The target is the bacterial antitoxin HicB.

Target sequence: MNIAYSYTVEPQPEGGYLVQFVDLEEAFTEGETLEQAAFLAAEVLTGVLALRLERGEDVPPPSPAEGRPVAVPDAPVQAALLVRFAQQGKPLSELARAMGTSWPAAQRLTRPGNPTLKQLERAAAALGKRLVLALE

Starting antibody Fv, numbered sequentially along each chain: VH: QVQLVQSGAEVKKPGASVKVSCKASGYTFTDSINEWVRQAPRQGLEWMGEIEPKYGDTRLNQKFKDRVTMTRDTSTSTVYMELSSLRSEDTAVYYCARYELPLLMLYWGQGTLVTVSS VL: DIVMTQTPLSLSVTPGQPASISCRSSQSLDDDDGDIELYWYLHKPGQPPQLLIYELSKRASGVPDRFSGSGSGTDFTLKISRVEAEDVGVYYCMQTGAEQATFGGGTKVEIK

Modelled complex:
């Protein structure tokens, strides 16, 4: 699964560009240039997703981009979402048991944080997945 | 603001059952872990178990075998702990608690005194 | 079950002096990939327990830096660098893992 969220970019009558994320109502920003708008889109995406995850709120998976530009959240948010989306339909107790860890420790992997690569790989295996790392 | 409000004190006879409730507010109830801990008079803390409200899955202290049941009602944001076949040594204050992340503060209910006497 | 043994049973401390509480587990709590799941709680009279230290050495929100946790294997320590009147209560270590959580027996801290 690829953690990339699409957004619309609309020129404004007074100058600048309005960014609105398709899947996240509260995720919007604006920039003076297209380049700045893309940069601020990634920042607001990270902040909105991090806040939802910390509050235990629902996070929808990315809808198809359909030609729109995409932004990627920072790595702690990506890691948390990968675990959370892979866990859907499974109890936390199942993840914790398969990892050989406590329920709170397993839950922390569904929140933004800085797990080790081995912890993340262990979580992926417990969820019946394989962790694949890519630089783009 | 996270709050955990427990049901009131109970007096029970040996052999009866007690069901303690813990109503949660101020967070997403179904994306959480709830714990139960008790303390008998002049004794230490004793872990009773935990529940994941989204799925109702539990992990229980084996000391209690089949005497303890933990359930939840997602429509009222409430978790329950029921202890059956009560004995005098079950007299204790029963606490519910929740882990709060990222602050990692465990929020506690006010406690529920259960007294078992003949 | 992992048995957690605390020493001393009680501790009487002059205000401003350090305190040290020991907790020993019946099995190693080491984890090659993750943090040691050892917790410290304070139970003050008339209040619910409060979390002080999680995952061996991490302070919970709002806990003063005079509290520190350390250890490895089966031996763990909570230190209070300067005990204050508000620190009175019973301190508990707790381990948790895949199977079942267990508390230590508690250490009562009093002011002389």
């Amino acid at each position: 699964m690829n953690i990339a969220y699409s957004y619309t970019v609309e020129p404004q009558p007074e100058g600048g560009y309005l960014v609105q994320f398709v899947d996240l109502e509260e995720a919007f920003t604006e920039g003076e240039t297209l380049e700045q708008a893309a940069f601020l889109a990634a920042e607001v995406l990270t902040g909105v997703l991090a806040l939802r995850l910390e509050r235990g709120e629902d996070v929808p998976p990315p809808s198809p981009a359909e030609g729109r530009p995409v932004a990627v959240p920072d790595a702690p948010v990506q890691a948390a979402l990968l675990v959370r989306f892979a866990q859907q339909g499974k109890p936390l107790s199942e993840l914790a048991r398969a990892m050989g860890t406590s329920w709170p420790a397993a839950q922390r992997l569904t929140r933004p944080g800085n797990p080790t690569l081995k912890q993340l790989e262990r979580a992926a295996a417990a969820l019946g997945k394989r962790l694949v790392l890519a630089l783009e | 603001q996270v709050q955990l409000v427990q049901s009131g004190a109970e007096v029970k006879k040996p052999g009866a059952s007690v069901k303690v409730s813990c109503k949660a507010s101020g967070y997403t109830f179904t994306d959480s872990i709830n714990e139960w801990v008790r303390q008998a008079p002049r004794q230490g803390l004793e872990w009773m178990g935990e529940i994941e409200p989204k799925y109702g899955d539990t992990r229980l202290n084996q000391k209690f075998k089949d005497r303890v049941t933990m359930t939840r009602d997602t429509s009222t944001s409430t978790v329950y702990m029921e202890l059956s076949s009560l004995r005098s040594e079950d007299t204790a204050v029963y606490y519910c608690a929740r882990y709060e992340l990222p602050l990692l503060m465990l929020y506690w209910g006010q406690g529920t005194l259960v007294t078992v006497s003949s | 079950d992992i048995v957690m043994t605390q020493t001393p049973l009680s501790l009487s401390v002059t205000p401003g002096q350090p305190a040290s509480i020991s907790c020993r587990s019946s099995q190693s709590l080491d984890d090659d990939d993750g943090d040691i799941e050892l917790y410290w709680y304070l139970h003050k009279p008339g209040q619910p327990p409060q979390l002080l230290i999680y995952e061996l050495s991490k302070r919970a929100s709002g806990v003063p830096d005079r509290f520190s946790g350390s250890g490895s294997g089966t031996d763990f320590t909570l230190k209070i660098s300067r005990v204050e009147a508000e620190d009175v209560g019973v301190y508990y270590c707790m381990q948790t893992g895949a199977e079942q959580a267990t508390f230590g027996g508690g250490t009562k801290v009093e002011i002389k």

All structures and binding outcomes here are computed, and none has been measured.

Step 1 makes heavy-chain E52D and light-chain D31N+E37V, and the modelled interface deteriorates. Heavy-chain E52 hydrogen-bonds to the target's L92 backbone, while light-chain D31 and E37 form salt bridges with target R122 and R108. Shortening one acid and neutralizing two may undo these links, but the variant cannot be placed reliably. The starting Fv remains the working design.

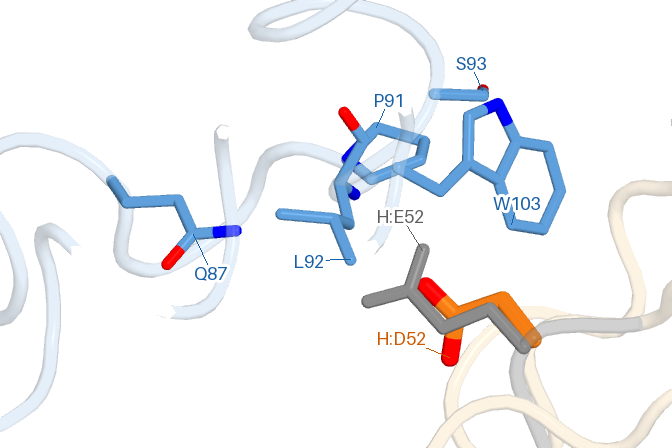
Heavy-chain E52D is overlaid on the earlier pose near target L92 and W103, with the old side chain gray, the new one orange and target residues blue. Each close-up shows one of several predicted models, with close polar atoms joined by dashes; the discussion ignores those that don't recur across predictions.

Step 2, heavy-chain S32K+I33P+E52K+D57Y, is predicted to weaken binding greatly. Heavy-chain I33 normally rests against target L92, W103 and P104, and heavy-chain D57 hydrogen-bonds to target S93. No dependable structure emerges, so loop distortion by proline and the charge reversal are only suspects.

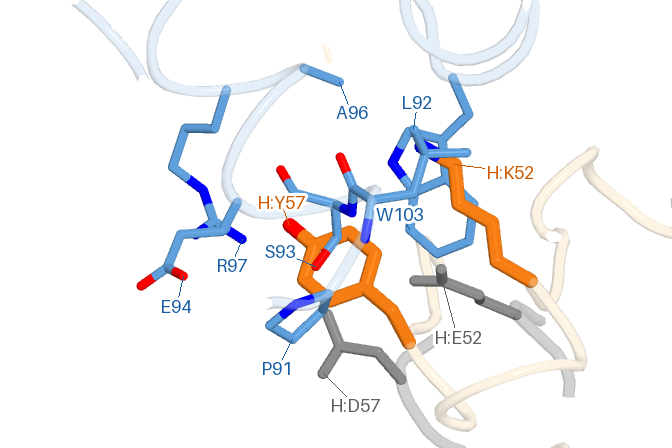
Heavy-chain E52K+D57Y is overlaid on the earlier pose beside target L92, S93 and W103.

In step 3, heavy-chain D31P+E52F+Y99M with light-chain T96S makes the modelled interaction much weaker. The new side chains can supply neither the salt bridge to target R111 nor the hydrogen bond to target L92. Where they sit instead is uncertain.

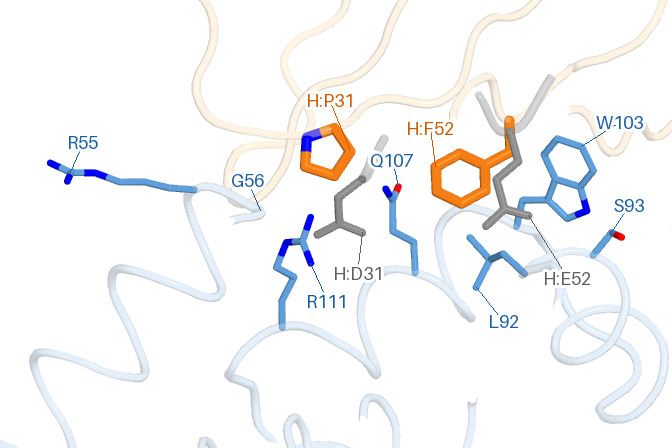
Heavy-chain D31P+E52F is shown with target G56, L92, W103 and R111.

Step 4 combines heavy-chain T58A+P102G with light-chain E37D, and the modelled interface improves. The shorter acid keeps its bonds to target S102 and R108. The binder shifts, adding hydrogen bonds from heavy-chain E52 to target S93 and from light-chain D33 to target T116, while the bridge to target R111 is lost. Glycine may help CDR-H3 settle, though its effect is not isolated. All three replacements enter the working design.

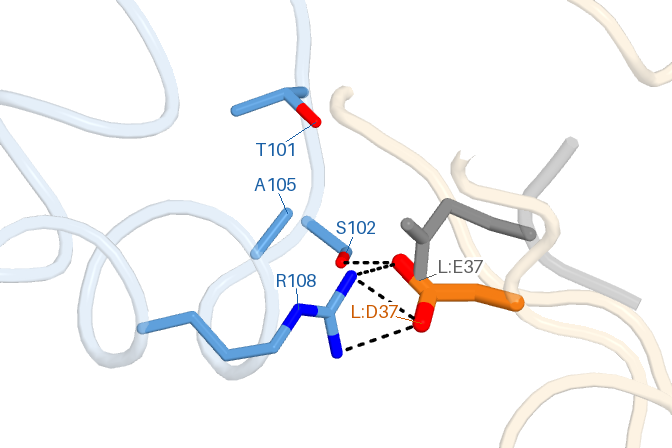
Light-chain E37D is shown with target S102 and R108.

Step 5, heavy-chain Y99I+L101F with light-chain G97S, is predicted to weaken binding. In CDR-H3, Y99 lies against target W103 and P104 and hydrogen-bonds to Q107. Isoleucine keeps only the P104 contact, and the phenylalanine's contact with target R111 apparently does not compensate.

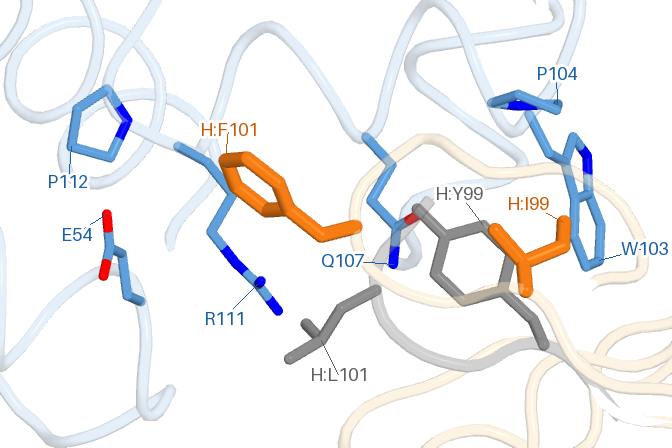
Heavy-chain Y99I+L101F is shown with target W103, P104, Q107 and R111.

Step 6, heavy-chain Y55N+L101V with light-chain D33G, leaves the modelled interaction about the same. Asparagine covers less of the target's G89–P91 loop than tyrosine. The hydrogen bond from light-chain D33 to target T116 disappears, but the light-chain D32 backbone supplies another, perhaps offsetting it. The replacements are not kept.

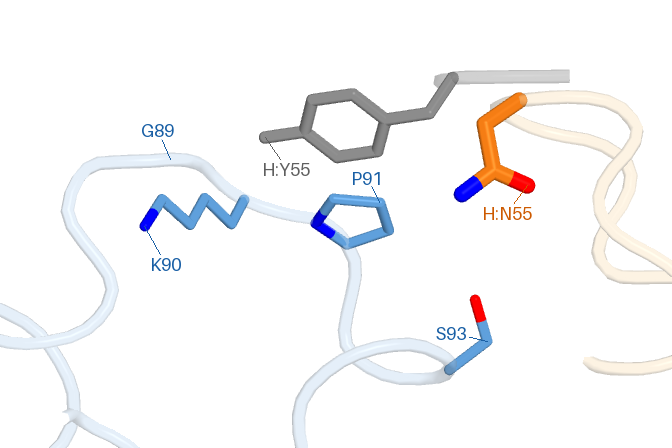
Heavy-chain Y55N is shown beside target G89, K90 and P91.

With light-chain D32M+Y39Q+G97L in step 7, the modelled interface deteriorates sharply. The original residues only graze the target and the variant's placement is unreliable, so the contacts do not explain this result.

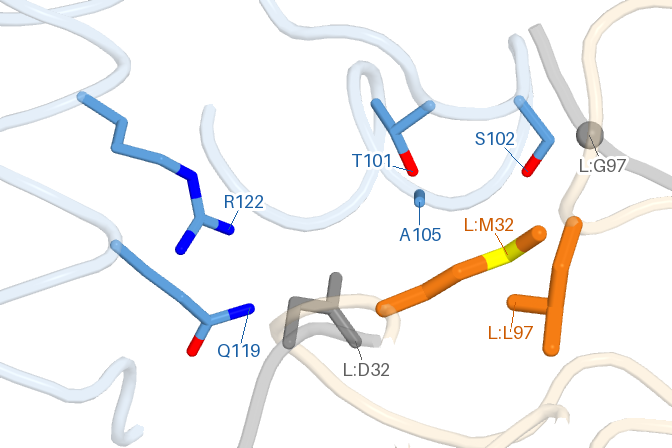
Light-chain D32M+G97L is overlaid on the earlier pose near target T101, S102 and R122.

Step 8 makes heavy-chain Y55Q and light-chain D33N+E55D, and the modelled interaction gets much weaker. The original residues bond to the target's K90 backbone, T116 and R108, respectively. The shorter acid might fall short of R108, but there is no trustworthy structure to check.

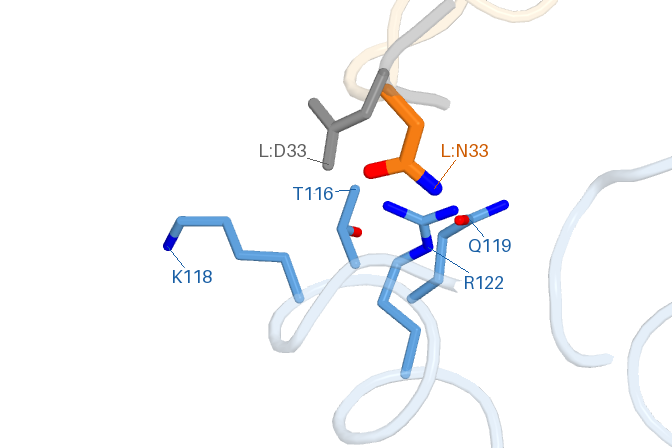
Light-chain D33N is overlaid on the earlier pose near target T116, Q119 and R122.

Step 9, heavy-chain D31R with light-chain D31E+D37S, is predicted to weaken binding severely. Serine removes a charged partner of target R108, and arginine adds positive charge near a basic surface. Electrostatics is a plausible cause, although the new geometry is unresolved.

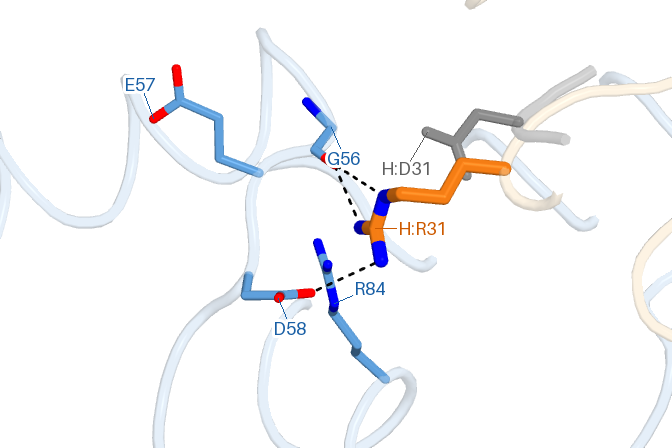
Heavy-chain D31R is shown with target G56, E57, D58 and R84.

In step 10, heavy-chain D31G+S32F+Y55H with light-chain D35I makes the modelled interaction stronger. In CDR-H1, the glycine backbone hydrogen-bonds to target R111, and phenylalanine covers target R55 and G56, whereas serine only brushed W103. Histidine moves its hydrogen bond to the target's G89 backbone from K90. The binder repositions and heavy-chain K54 pairs with target D58. Together these gains seem to outweigh lost hydrogen bonds to target S93 and Q119, and this becomes the working design.

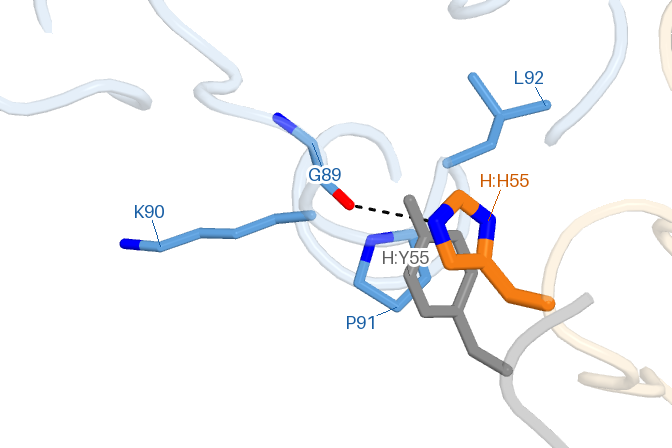
Heavy-chain Y55H is shown beside target G89, K90 and P91.

Step 11 brings heavy-chain Y99H+L101P and light-chain A101S, and the modelled interface improves. Histidine retains contact with target P104 and adds a hydrogen bond to Q107, which tyrosine no longer makes at this stage. Proline meets target Q107 and R111 as leucine does, possibly stiffening the loop. The serine has no lasting contact. All three are carried forward.

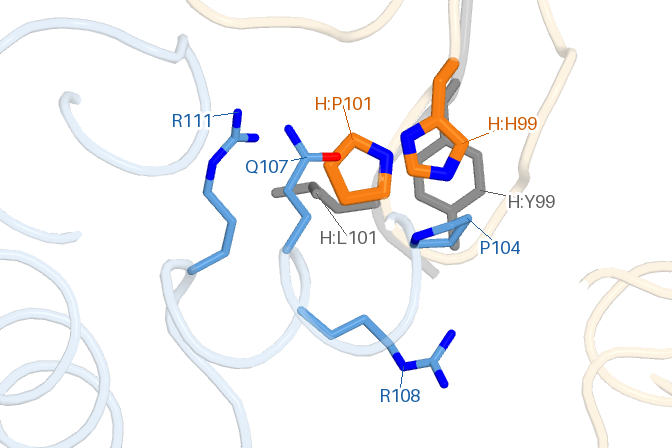
Heavy-chain Y99H+L101P is shown with target P104, Q107 and R111.

Step 12, heavy-chain I33F+E52D with light-chain D37E, is predicted to weaken binding. Phenylalanine touches the same residues as isoleucine, and the light-chain glutamate gains a hydrogen bond to target S102. Heavy-chain D52, however, no longer reaches the target's L92 backbone, suggesting that length matters there.

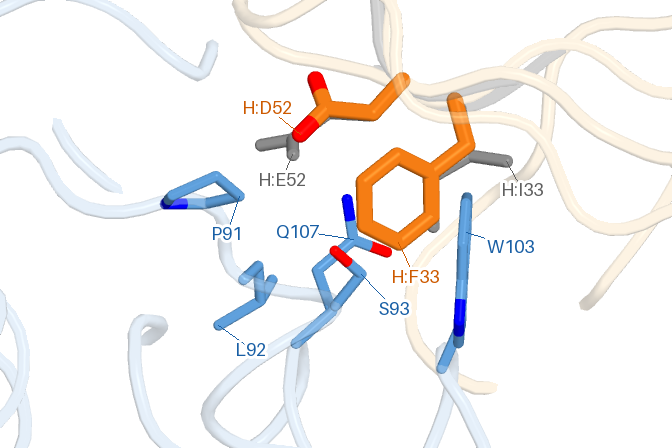
Heavy-chain I33F+E52D is shown with target L92, W103 and Q107.

After heavy-chain F32Q+H55E+P101Y in step 13, the modelled interaction is far weaker. Glutamine gives up target R55 and G56, and glutamate loses G89 and K90. Tyrosine keeps proline's partners, but hydrogen bonds to target R111 and L92 vanish nearby, so the damage appears widespread.

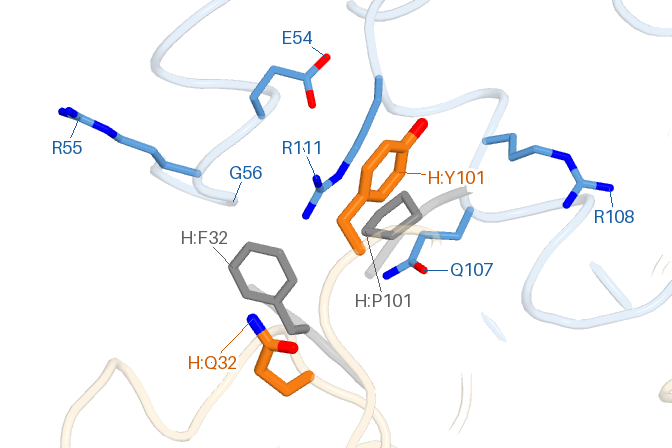
Heavy-chain F32Q+P101Y is shown with target R55, G56, Q107 and R111.

Step 14, heavy-chain I33M+D57Q+H99V with light-chain T96L, leaves predicted binding essentially unchanged. Methionine still covers the target's hydrophobic L92/W103 patch, and glutamine preserves the hydrogen bond to S93. Valine cannot hydrogen-bond to target Q107, but new links from light-chain D33 to target T116 and R122 may balance the losses. The working design stays as it is.

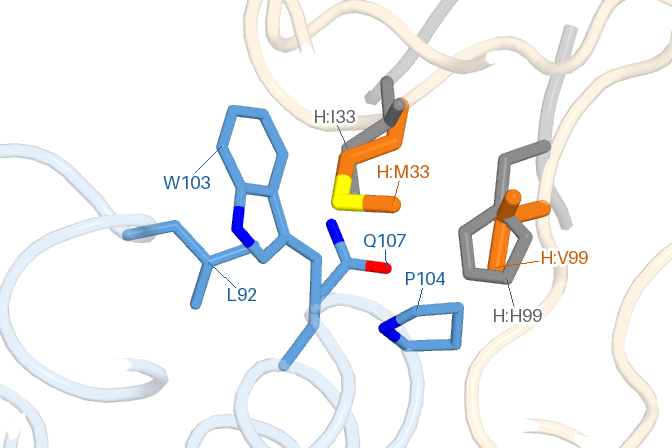
Heavy-chain I33M+H99V is shown with target L92, W103, P104 and Q107.

Step 15 makes heavy-chain G31S+E50D and light-chain A98L, and the modelled interface deteriorates markedly. Both heavy-chain positions keep their partners, serine adds a bond to target G56, and leucine meets target A96 and R97 in place of T101. These contacts do not account for the decline.

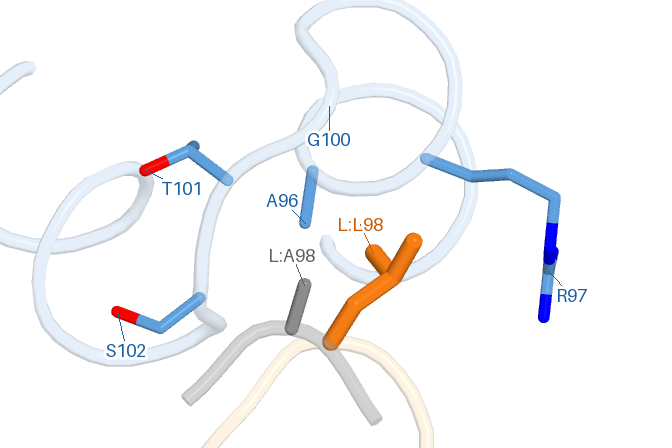
Light-chain A98L is shown with target A96, R97 and T101.

In step 16, heavy-chain D57K+R59K with light-chain D33E makes the modelled interaction weaker. Heavy-chain K59 still touches target W103, but heavy-chain K57 loses the hydrogen bond to target S93. Light-chain E33 lies against target K118 and Q119 without aspartate's bridge to R108. Either loss could contribute.

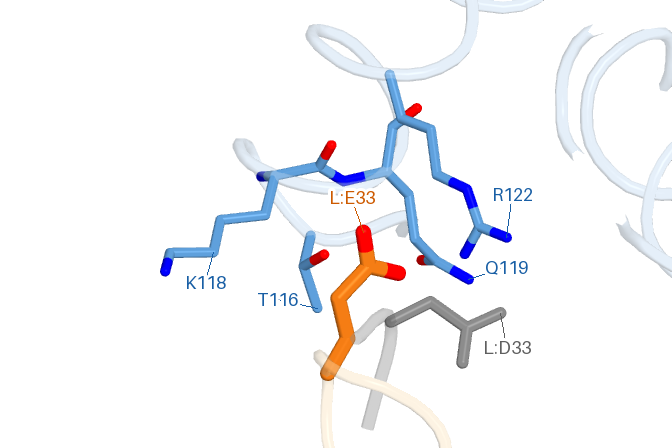
Light-chain D33E is shown near target K118 and Q119, with the old binder overlaid on the new pose.

Step 17, heavy-chain L103G+L104G with light-chain K58N, is predicted to strengthen binding. None of the new residues makes a lasting contact, and heavy-chain L104's contact with target P104 is gone. Elsewhere, heavy-chain G31 gains a backbone hydrogen bond to target Q107 as heavy-chain H99 loses its own, while heavy-chain I33 and D57 reach target P104 and W103. Removing bulk from CDR-H3 may let neighboring loops fit better. The replacements are kept.

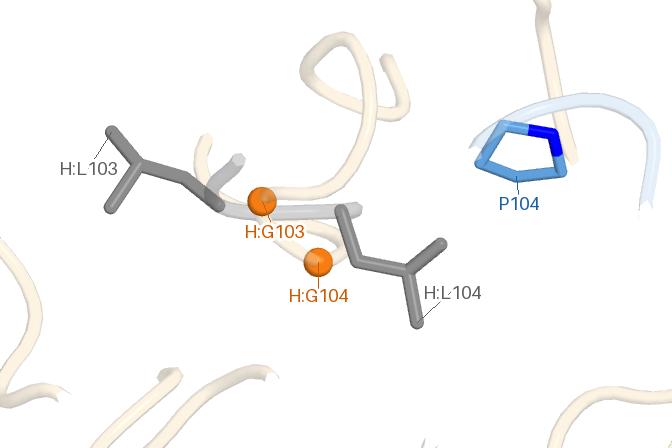
Heavy-chain L103G+L104G is shown near target P104.

The best design combines steps 4, 10, 11 and 17. Its interface is modelled with confidence, and it is predicted to bind far more strongly than the starting Fv.

Final design: VH: QVQLVQSGAEVKKPGASVKVSCKASGYTFTGFINEWVRQAPRQGLEWMGEIEPKHGDARLNQKFKDRVTMTRDTSTSTVYMELSSLRSEDTAVYYCARHEPGGGMLYWGQGTLVTVSS VL: DIVMTQTPLSLSVTPGQPASISCRSSQSLDDDDGIIDLYWYLHKPGQPPQLLIYELSNRASGVPDRFSGSGSGTDFTLKISRVEAEDVGVYYCMQTGAEQSTFGGGTKVEIK

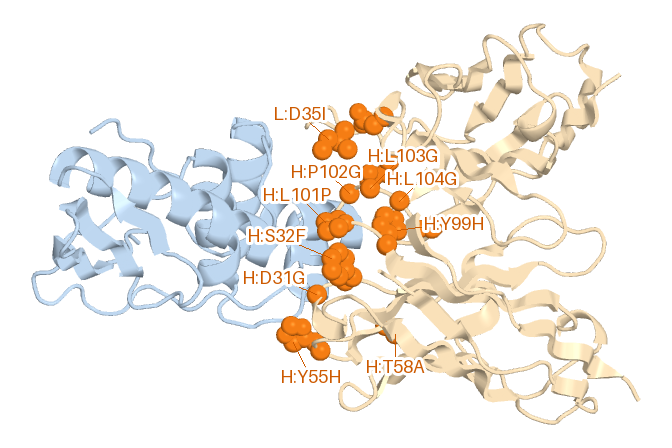
The final complex shows the target in pale blue and the binder in pale orange, with side chains that differ from the start as orange spheres.

Because replacements always come in groups, preferences at single positions are inferences. The predictions favor covering target L92, W103 and P104 with an aliphatic residue at heavy-chain 33, supported by heavy-chain E50, R59 and H99. Around that patch, they favor a glutamate at heavy-chain 52 long enough to reach the target's L92 backbone, a hydrogen-bonding ring at heavy-chain 55, and an acceptor for target S93 at heavy-chain 57.

Toward target R55, Q107 and R111, the favored combination is heavy-chain G31, an aromatic F32 and a compact CDR-H3 with P101 followed by glycines. Heavy-chain G102 ends up bonding backbone to backbone with target P104. On the light chain, acids suit the target's basic, polar face: light-chain D31 and D33 pair with target R122, light-chain E55 with target R108, and light-chain D37 with target S102.

The predictions disfavor combinations that replace heavy-chain E52, remove the acid at light-chain 37, put lysine or tyrosine at heavy-chain 57, or place a large aromatic at heavy-chain 101.